# Mutations in a minibinder against a response regulator receiver protein

The target is a response regulator receiver protein from *Anaerohalosphaera lusitana*.

Target sequence: MDQMKDSDMSNNILIVDDSVLMRAALKRTIDMVDLEIGSVFEAGDGEEALAVIEKERVDLILSDLNMPNIGGVELVEKLKHDERYAQIPIVVISTESSEVRVEDLMEQGVSDFLHKPFRPNEFRDVLIKNLGVCHGNS

Starting binder sequence: SIDAEIAANQIEAAVNEAKTVAAKKGYSKEDSGPGKDEYASLISALELLAWSSREMIKRLRRMQ

Folding the sequences together gives this model.
Amino acid sequence: MDQMKDSDMSNNILIVDDSVLMRAALKRTIDMVDLEIGSVFEAGDGEEALAVIEKERVDLILSDLNMPNIGGVELVEKLKHDERYAQIPIVVISTESSEVRVEDLMEQGVSDFLHKPFRPNEFRDVLIKNLGVCHGNS
Amino acid sequence: SIDAEIAANQIEAAVNEAKTVAAKKGYSKEDSGPGKDEYASLISALELLAWSSREMIKRLRRMQ
């Protein structure tokens, strides 16, 4: 007997990136992975991302670092210092190559880092790892 | 279905061209090169679109 609606059991994802093309590509790719995904929300910067998080249940955040207004580093800081949102996994997607900076983000509680450019299988693996779904090859 | 296959091939060709242009300009692996972030994002987005287009074709074929 089904007791839950899809939106209650499915994983909602927030994409935070100032590139319209990147957000569209990520959203389309998420639609094509064989995973139970709920809503996919979008934000062009950290300020918009915070507004979405206040209104919607978000289970995973995919965030760029270089964005106008509130950038990715400040977004991570704000979310991880808020008990309501600190447990939401955050994956940073960036060209950042400094090991010191990557380590700082991981110490702040970032769940994963995906270096641009990346391939679709790398993105899919990051989704599976951070959403807690089974990795299926069917 | 043939049209979707052609579109996927055209997207993959665009990915390969973007990679070629980036290599000629020396954007691969350089942290401080101008335009590196834009090219890396473009390449990633195009590869995702090519992959997702082929996945959609696979799903359409299974539905037939």
């Amino acid at each position: 007997m089904d007791q839950m609606k899809d939106s209650d059991m499915s994983n909602n994802i927030l994409i935070v990136d100032d590139s319209v093309l990147m957000r569209a590509a990520l959203k389309r790719t998420i639609d094509m992975v064989d995973l139970e995904i709920g809503s996919v929300f979008e934000a062009g910067d950290g300020e918009e991302a915070l507004a979405v998080i206040e209104k919607e249940r978000v289970d995973l955040i995919l965030s760029d670092l270089n964005m106008p207004n509130i950038g990715g580093v400040e977004l991570v800081e704000k979310l991880k210092h808020d008990e309501r949102y600190a447990q939401i996994p955050i994956v940073v997607i960036s060209t950042e190559s400094s090991e010191v900076r990557v380590e700082d983000l991981m110490e702040q509680g970032v769940s994963d880092f995906l270096h641009k450019p990346f391939r679709p299988n790398e993105f899919r693996d990051v989704l599976i790892k951070n959403l807690g779904v089974c990795h299926g090859n069917s | 279905s043939i049209d979707a296959e052609i579109a996927a091939n055209q997207i993959e060709a665009a990915v390969n061209e973007a990679k070629t242009v980036a290599a000629k300009k020396g954007y691969s692996k350089e942290d401080s090169g101008p335009g590196k972030d834009e090219y890396a994002s473009l390449i990633s987005a195009l590869e995702l679109l090519a992959w997702s287009s082929r996945e959609m074709i696979k799903r359409l074929r299974r539905m037939q």

All structures and binding changes described here are computed from modelled interfaces rather than measured.

## A40→V, E47→S and L49→K

In the starting binder's second helix, A40 contacts target K116, E47 grazes target F118 and P120, and L49 rests on target A25. The mutant is a predicted regression from the starting design, which remains the running best. It cannot be placed reliably on the target, possibly because lysine brings charge to a nonpolar contact.

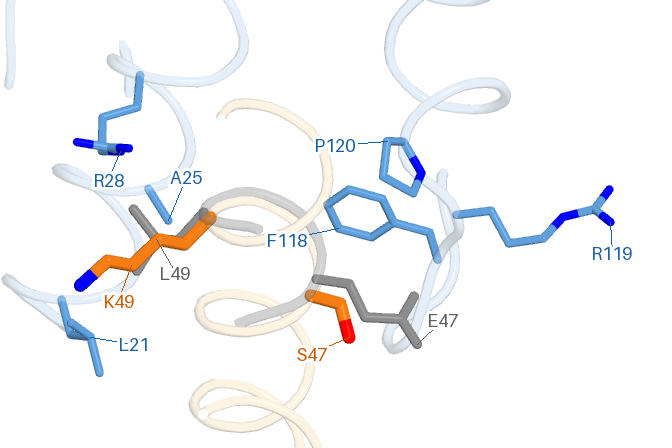
Binder L49→K and E47→S near target A25, F118 and P120, with old side chains gray, new ones orange and target residues blue. Here and below, any dashes link polar atoms that lie close in one sampled model; only those that persist from model to model count as bonds in the text.

## L48→I and W51→I

Binder L48 lies among target A25, L26, T29, F118 and P120, while W51 covers target T29, M32, V33 and P120. Once both become isoleucine, the binder is expected to grip far more loosely than the running best. No dependable pose emerges. Isoleucine is hydrophobic but branches near the backbone, so shape probably matters here.

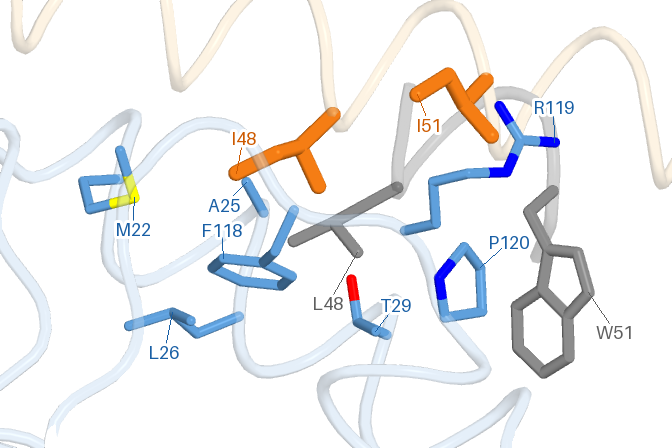
Binder L48→I and W51→I beside target A25, L26, T29, F118 and P120.

## A7→R, D31→G and P34→K

Binder A7 in the first helix, D31 in the loop and P34 in the second helix make no lasting target contact. Under these mutations, predicted binding is essentially unaffected, and they are not kept. The replacements also stay off the interface, which likely explains the result.

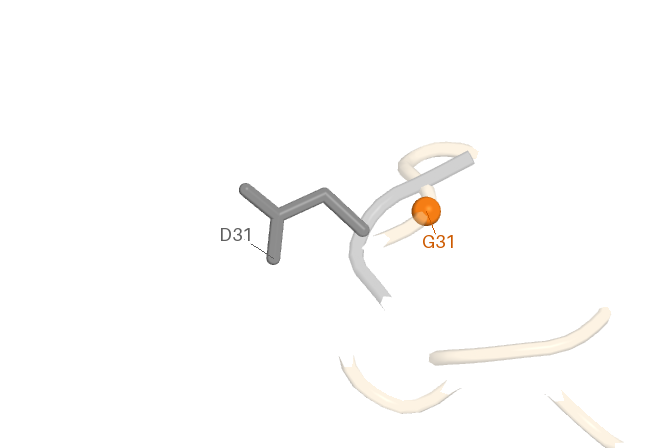
Binder D31→G, with the old binder laid onto the new pose and no target residue close enough to draw.

## E47→Q and R59→I

Binder E47 skims target F118 and P120, while R59 lies against target M32 and hydrogen-bonds to its backbone. In the model, this mutant falls behind the running best. Its placement is uncertain, but an isoleucine side chain cannot supply that hydrogen bond, which may contribute.

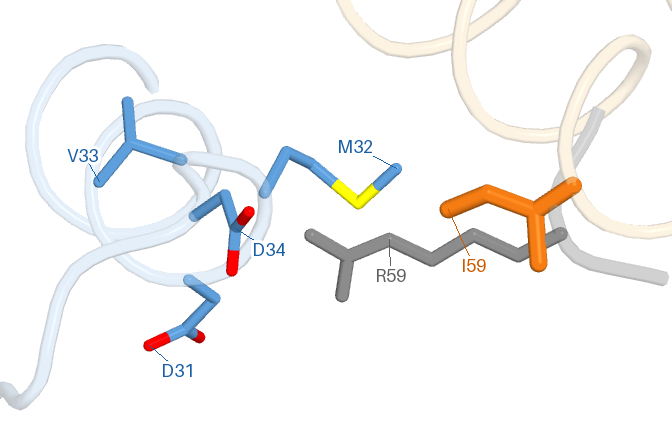
Binder R59→I near target D31, M32 and V33.

## D37→E, E47→I and M56→K

Binder D37 hydrogen-bonds to target T95, E47 brushes target F118 and P120, and M56 just reaches target R28 and M32. With all three mutated, the predicted grip is about as tight as before, and the running best stands. E37 touches target T95 without the bond, I47 meets target P120, and K56 meets target M32. These contacts, with a new hydrogen bond from binder Q10 to target R28, may offset the lost bond.

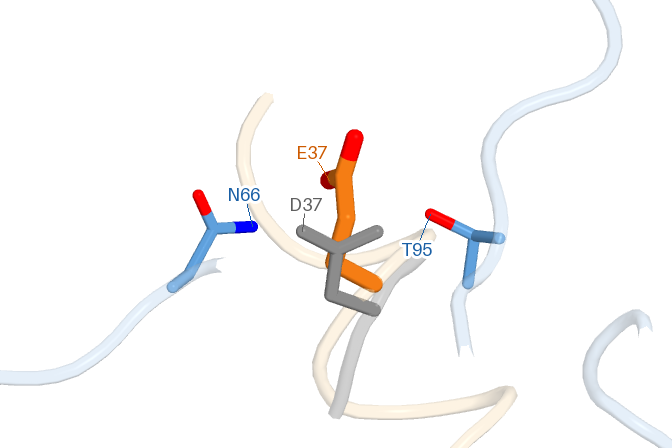
Binder D37→E beside target N66 and T95.

## N16→L and A45→I

Binder N16, in the first helix, has no persistent target partner, whereas A45, in the second, touches target L21 and M22. Interaction is predicted to be favoured in this mutant, which becomes the running best. L16 stays off the interface, while I45 keeps both contacts and adds target A25. Fuller coverage of this hydrophobic patch is the likely reason, although neither mutation is tested alone.

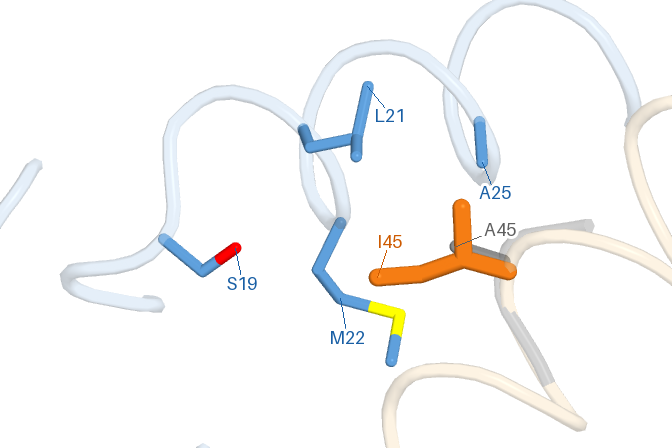
Binder A45→I against target S19, L21, M22 and A25.

## S41→E and I45→K

Binder S41 hydrogen-bonds to target K116, and the newly adopted I45 covers target L21, M22 and A25. The computed result is a large regression from the running best, with no trustworthy pose. Lysine's charge plausibly suits the hydrophobic patch poorly, and glutamate may be too long to reproduce serine's bond.

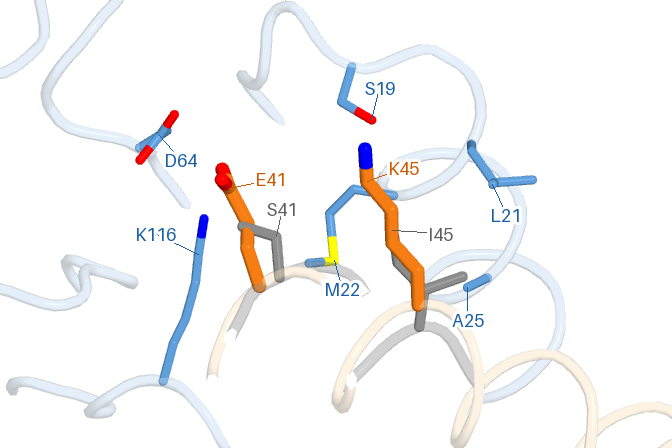
Binder I45→K and S41→E, laid onto the earlier pose, near target L21, M22, A25 and K116.

## K36→L, L48→N and E55→G

Binder K36 lacks a stable contact, L48 occupies the hydrophobic site around target L26 and F118, and E55 leans on target M32. Once mutated, the binder is predicted to hold far more loosely than the running best. No reliable complex results. Asparagine may be too polar for that site, and glycine may weaken the helix.

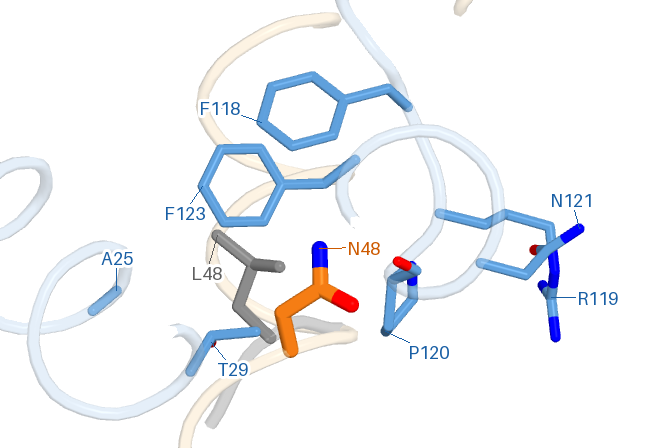
Binder L48→N, laid onto the earlier pose, near target A25, T29, F118 and P120.

## S44→W and S52→R

Binder S44 sits against target F118 and hydrogen-bonds to its backbone, while S52 touches target R28 and M32. Under this pair, modelled interaction is strongly disfavoured relative to the running best. The new contacts are unresolved, but either bulky replacement could crowd a space that fits serine.

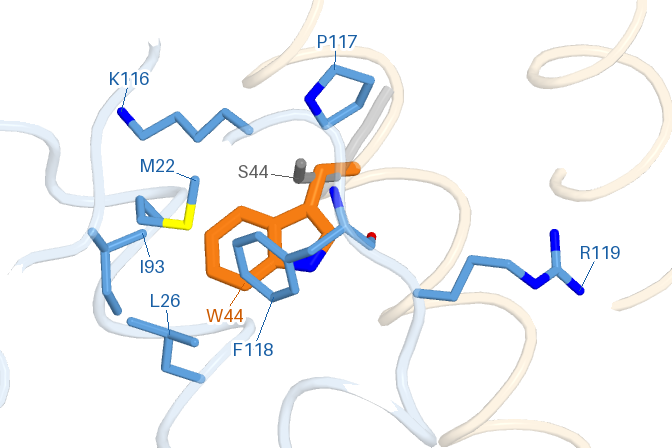
Binder S44→W, laid onto the earlier pose, near target M22, L26, P117 and F118.

## D37→R, E47→Q and R59→L

In the running best, D37 hydrogen-bonds to target T95, E47 contacts target P120, and R59 touches target M32 while bonding to the backbone of target D31. The mutant is a predicted step backward. R37 touches target T95 without bonding, Q47 bonds to the backbone of target F118, and L59 loses steady contact. The hydrogen bonds lost at the ends of the interface probably outweigh the gain.

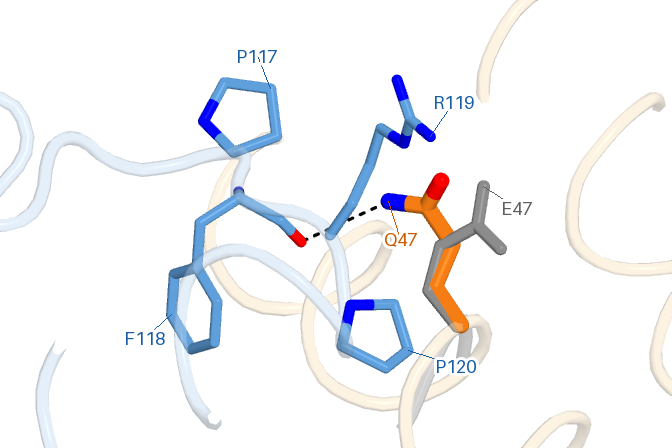
Binder E47→Q beside target P117, F118, R119 and P120.

## S41→K and S44→P

Binder S41 and S44 hydrogen-bond to target K116 and the target F118 backbone, respectively. Once both are replaced, the expected grip is far weaker than that of the running best, and no convincing pose appears. Both hydroxyls are gone, proline may distort the helix, and lysine may repel target K116.

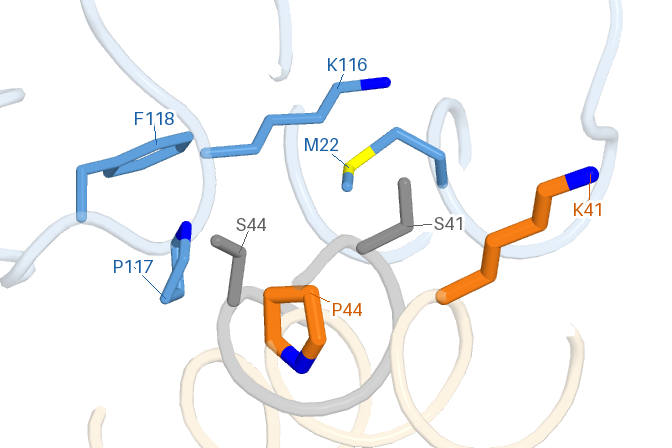
Binder S44→P and S41→K near target M22, K116, P117 and F118.

## K36→A, I45→L and R59→W

Binder K36 has no regular partner, I45 contacts target L21, M22 and A25, and R59 engages target D31 and M32. The model strongly disfavours this mutant's interaction compared with the running best. Without a dependable pose, contacts cannot explain the size of the loss, though altered branching at 45 and removal of arginine's hydrogen bond are candidates.

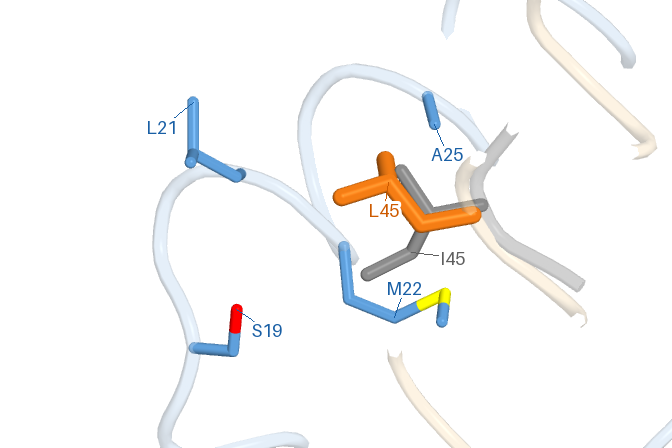
Binder I45→L beside target S19, L21, M22 and A25.

## A4→E, K25→E and W51→F

Binder A4 and K25, in the first helix, make no sustained target contact, while W51 spans target T29, M32, V33 and P120. This mutant is a large predicted improvement and becomes the running best. F51 retains only target T29 and P120, and neither new glutamate engages the target. Elsewhere, binder E12 gains a salt bridge to target R28 and binder Y27 meets target P117, although binder K24 approaches the like-charged target R119. The smaller ring or the added negative charge may let the binder settle differently, but their contributions cannot be separated.

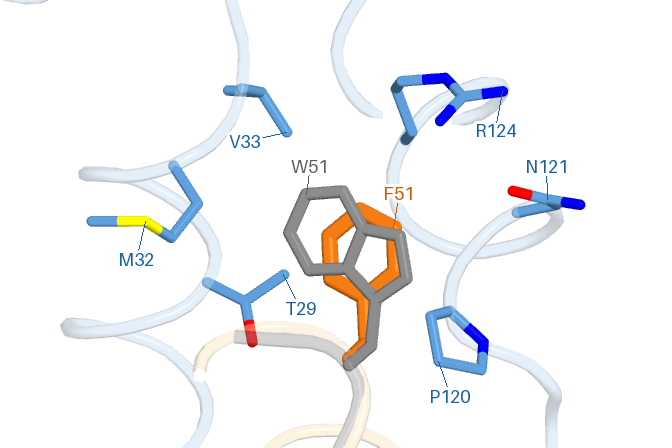
Binder W51→F near target T29, M32, V33 and P120.

## A40→K and E47→D

Binder A40 now contacts target K116 and P117, and E47 touches target P120 while forming a salt bridge with target R119. With these mutations made, the binder is predicted to grip more loosely than the running best. K40 additionally reaches target T95, but D47 loses the bridge, perhaps being too short. Binder Y27 also leaves target P117 and binder D37 loses its bond to target T95, suggesting that lysine disturbs its neighbours.

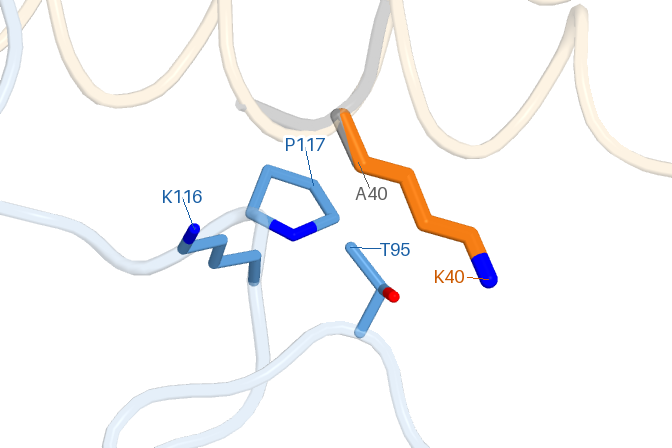
Binder A40→K beside target T95, K116 and P117.

## L49→I and E55→D

Binder L49 rests on target A25, and E55 on target M32. Under these mutations, predicted interaction is heavily disfavoured against the running best. No reliable pose is available to explain so large an effect from conservative changes, though both replacements favour helices less than the originals.

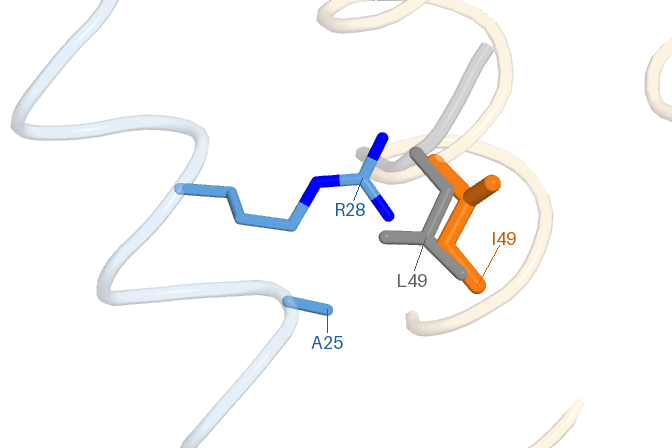
Binder L49→I near target A25 and R28.

## I45→V and L48→P

Binder I45 now touches target L21 and M22, while L48 nestles among target A25, L26, T29, F118, P120 and F123. The prediction is a severe regression from the running best, with no credible placement. Proline probably disrupts the helix and vacates the hydrophobic site, obscuring any effect of valine.

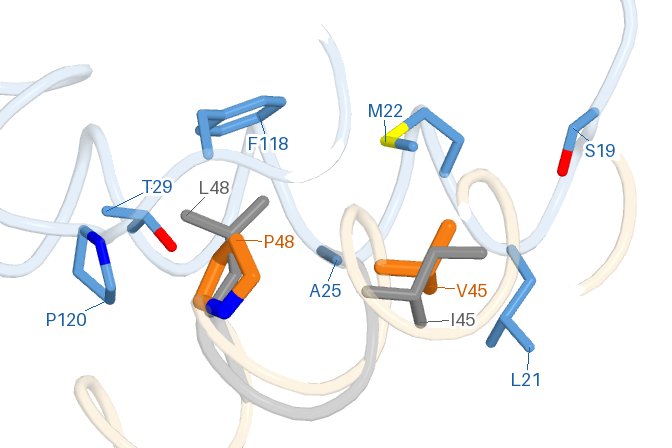
Binder L48→P and I45→V, laid onto the earlier pose, near target L21, M22, A25 and F118.

## The overall best design and what the predictions favour

The overall best design carries A4→E, N16→L, K25→E, A45→I and W51→F. It is predicted to bind far better than the starting design, with a confidently modelled interface.

Final binder sequence: SIDEEIAANQIEAAVLEAKTVAAKEGYSKEDSGPGKDEYASLISILELLAFSSREMIKRLRRMQ

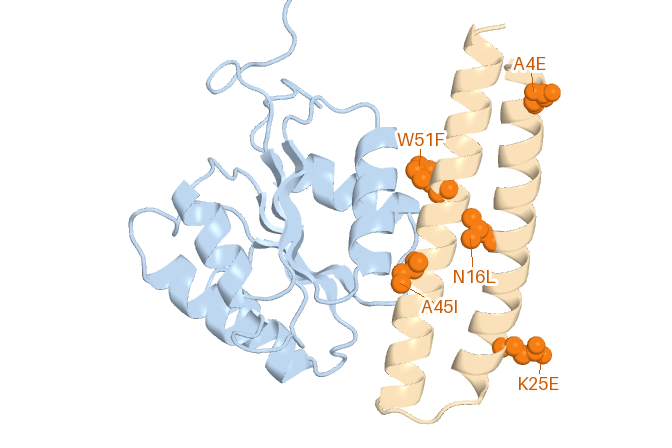
The final complex, with the target pale blue, the binder pale orange and side chains that differ from the start as orange spheres.

The predictions favour an intact second helix presenting a closely fitted hydrophobic face. Binder L48 lies at its centre, against target L26, F118 and their neighbours. Around it, the preferred residues are isoleucine at 45 against target L21 and M22, leucine at 49 against target A25, and phenylalanine at 51 against target T29 and P120.

Small side chains appear best at binder positions 40, 41, 44 and 52, where the serines hydrogen-bond to target K116, F118 and T29. At the edges, binder D37 bonds to target T95, binder R59 bonds to the backbone of target D31 and M32, and binder E12 and E47 pair with target R28 and R119. Positions 37 and 47 show some tolerance, at least in the starting design.

The predictions argue against polar or charged residues on the hydrophobic face, bulk at the small positions, proline or glycine along the contacting stretch of helix, and hydrophobic replacements for binder R59. Even exchanges between leucine and isoleucine accompany large predicted losses. Because every mutant combines mutations, each single-position preference remains an inference.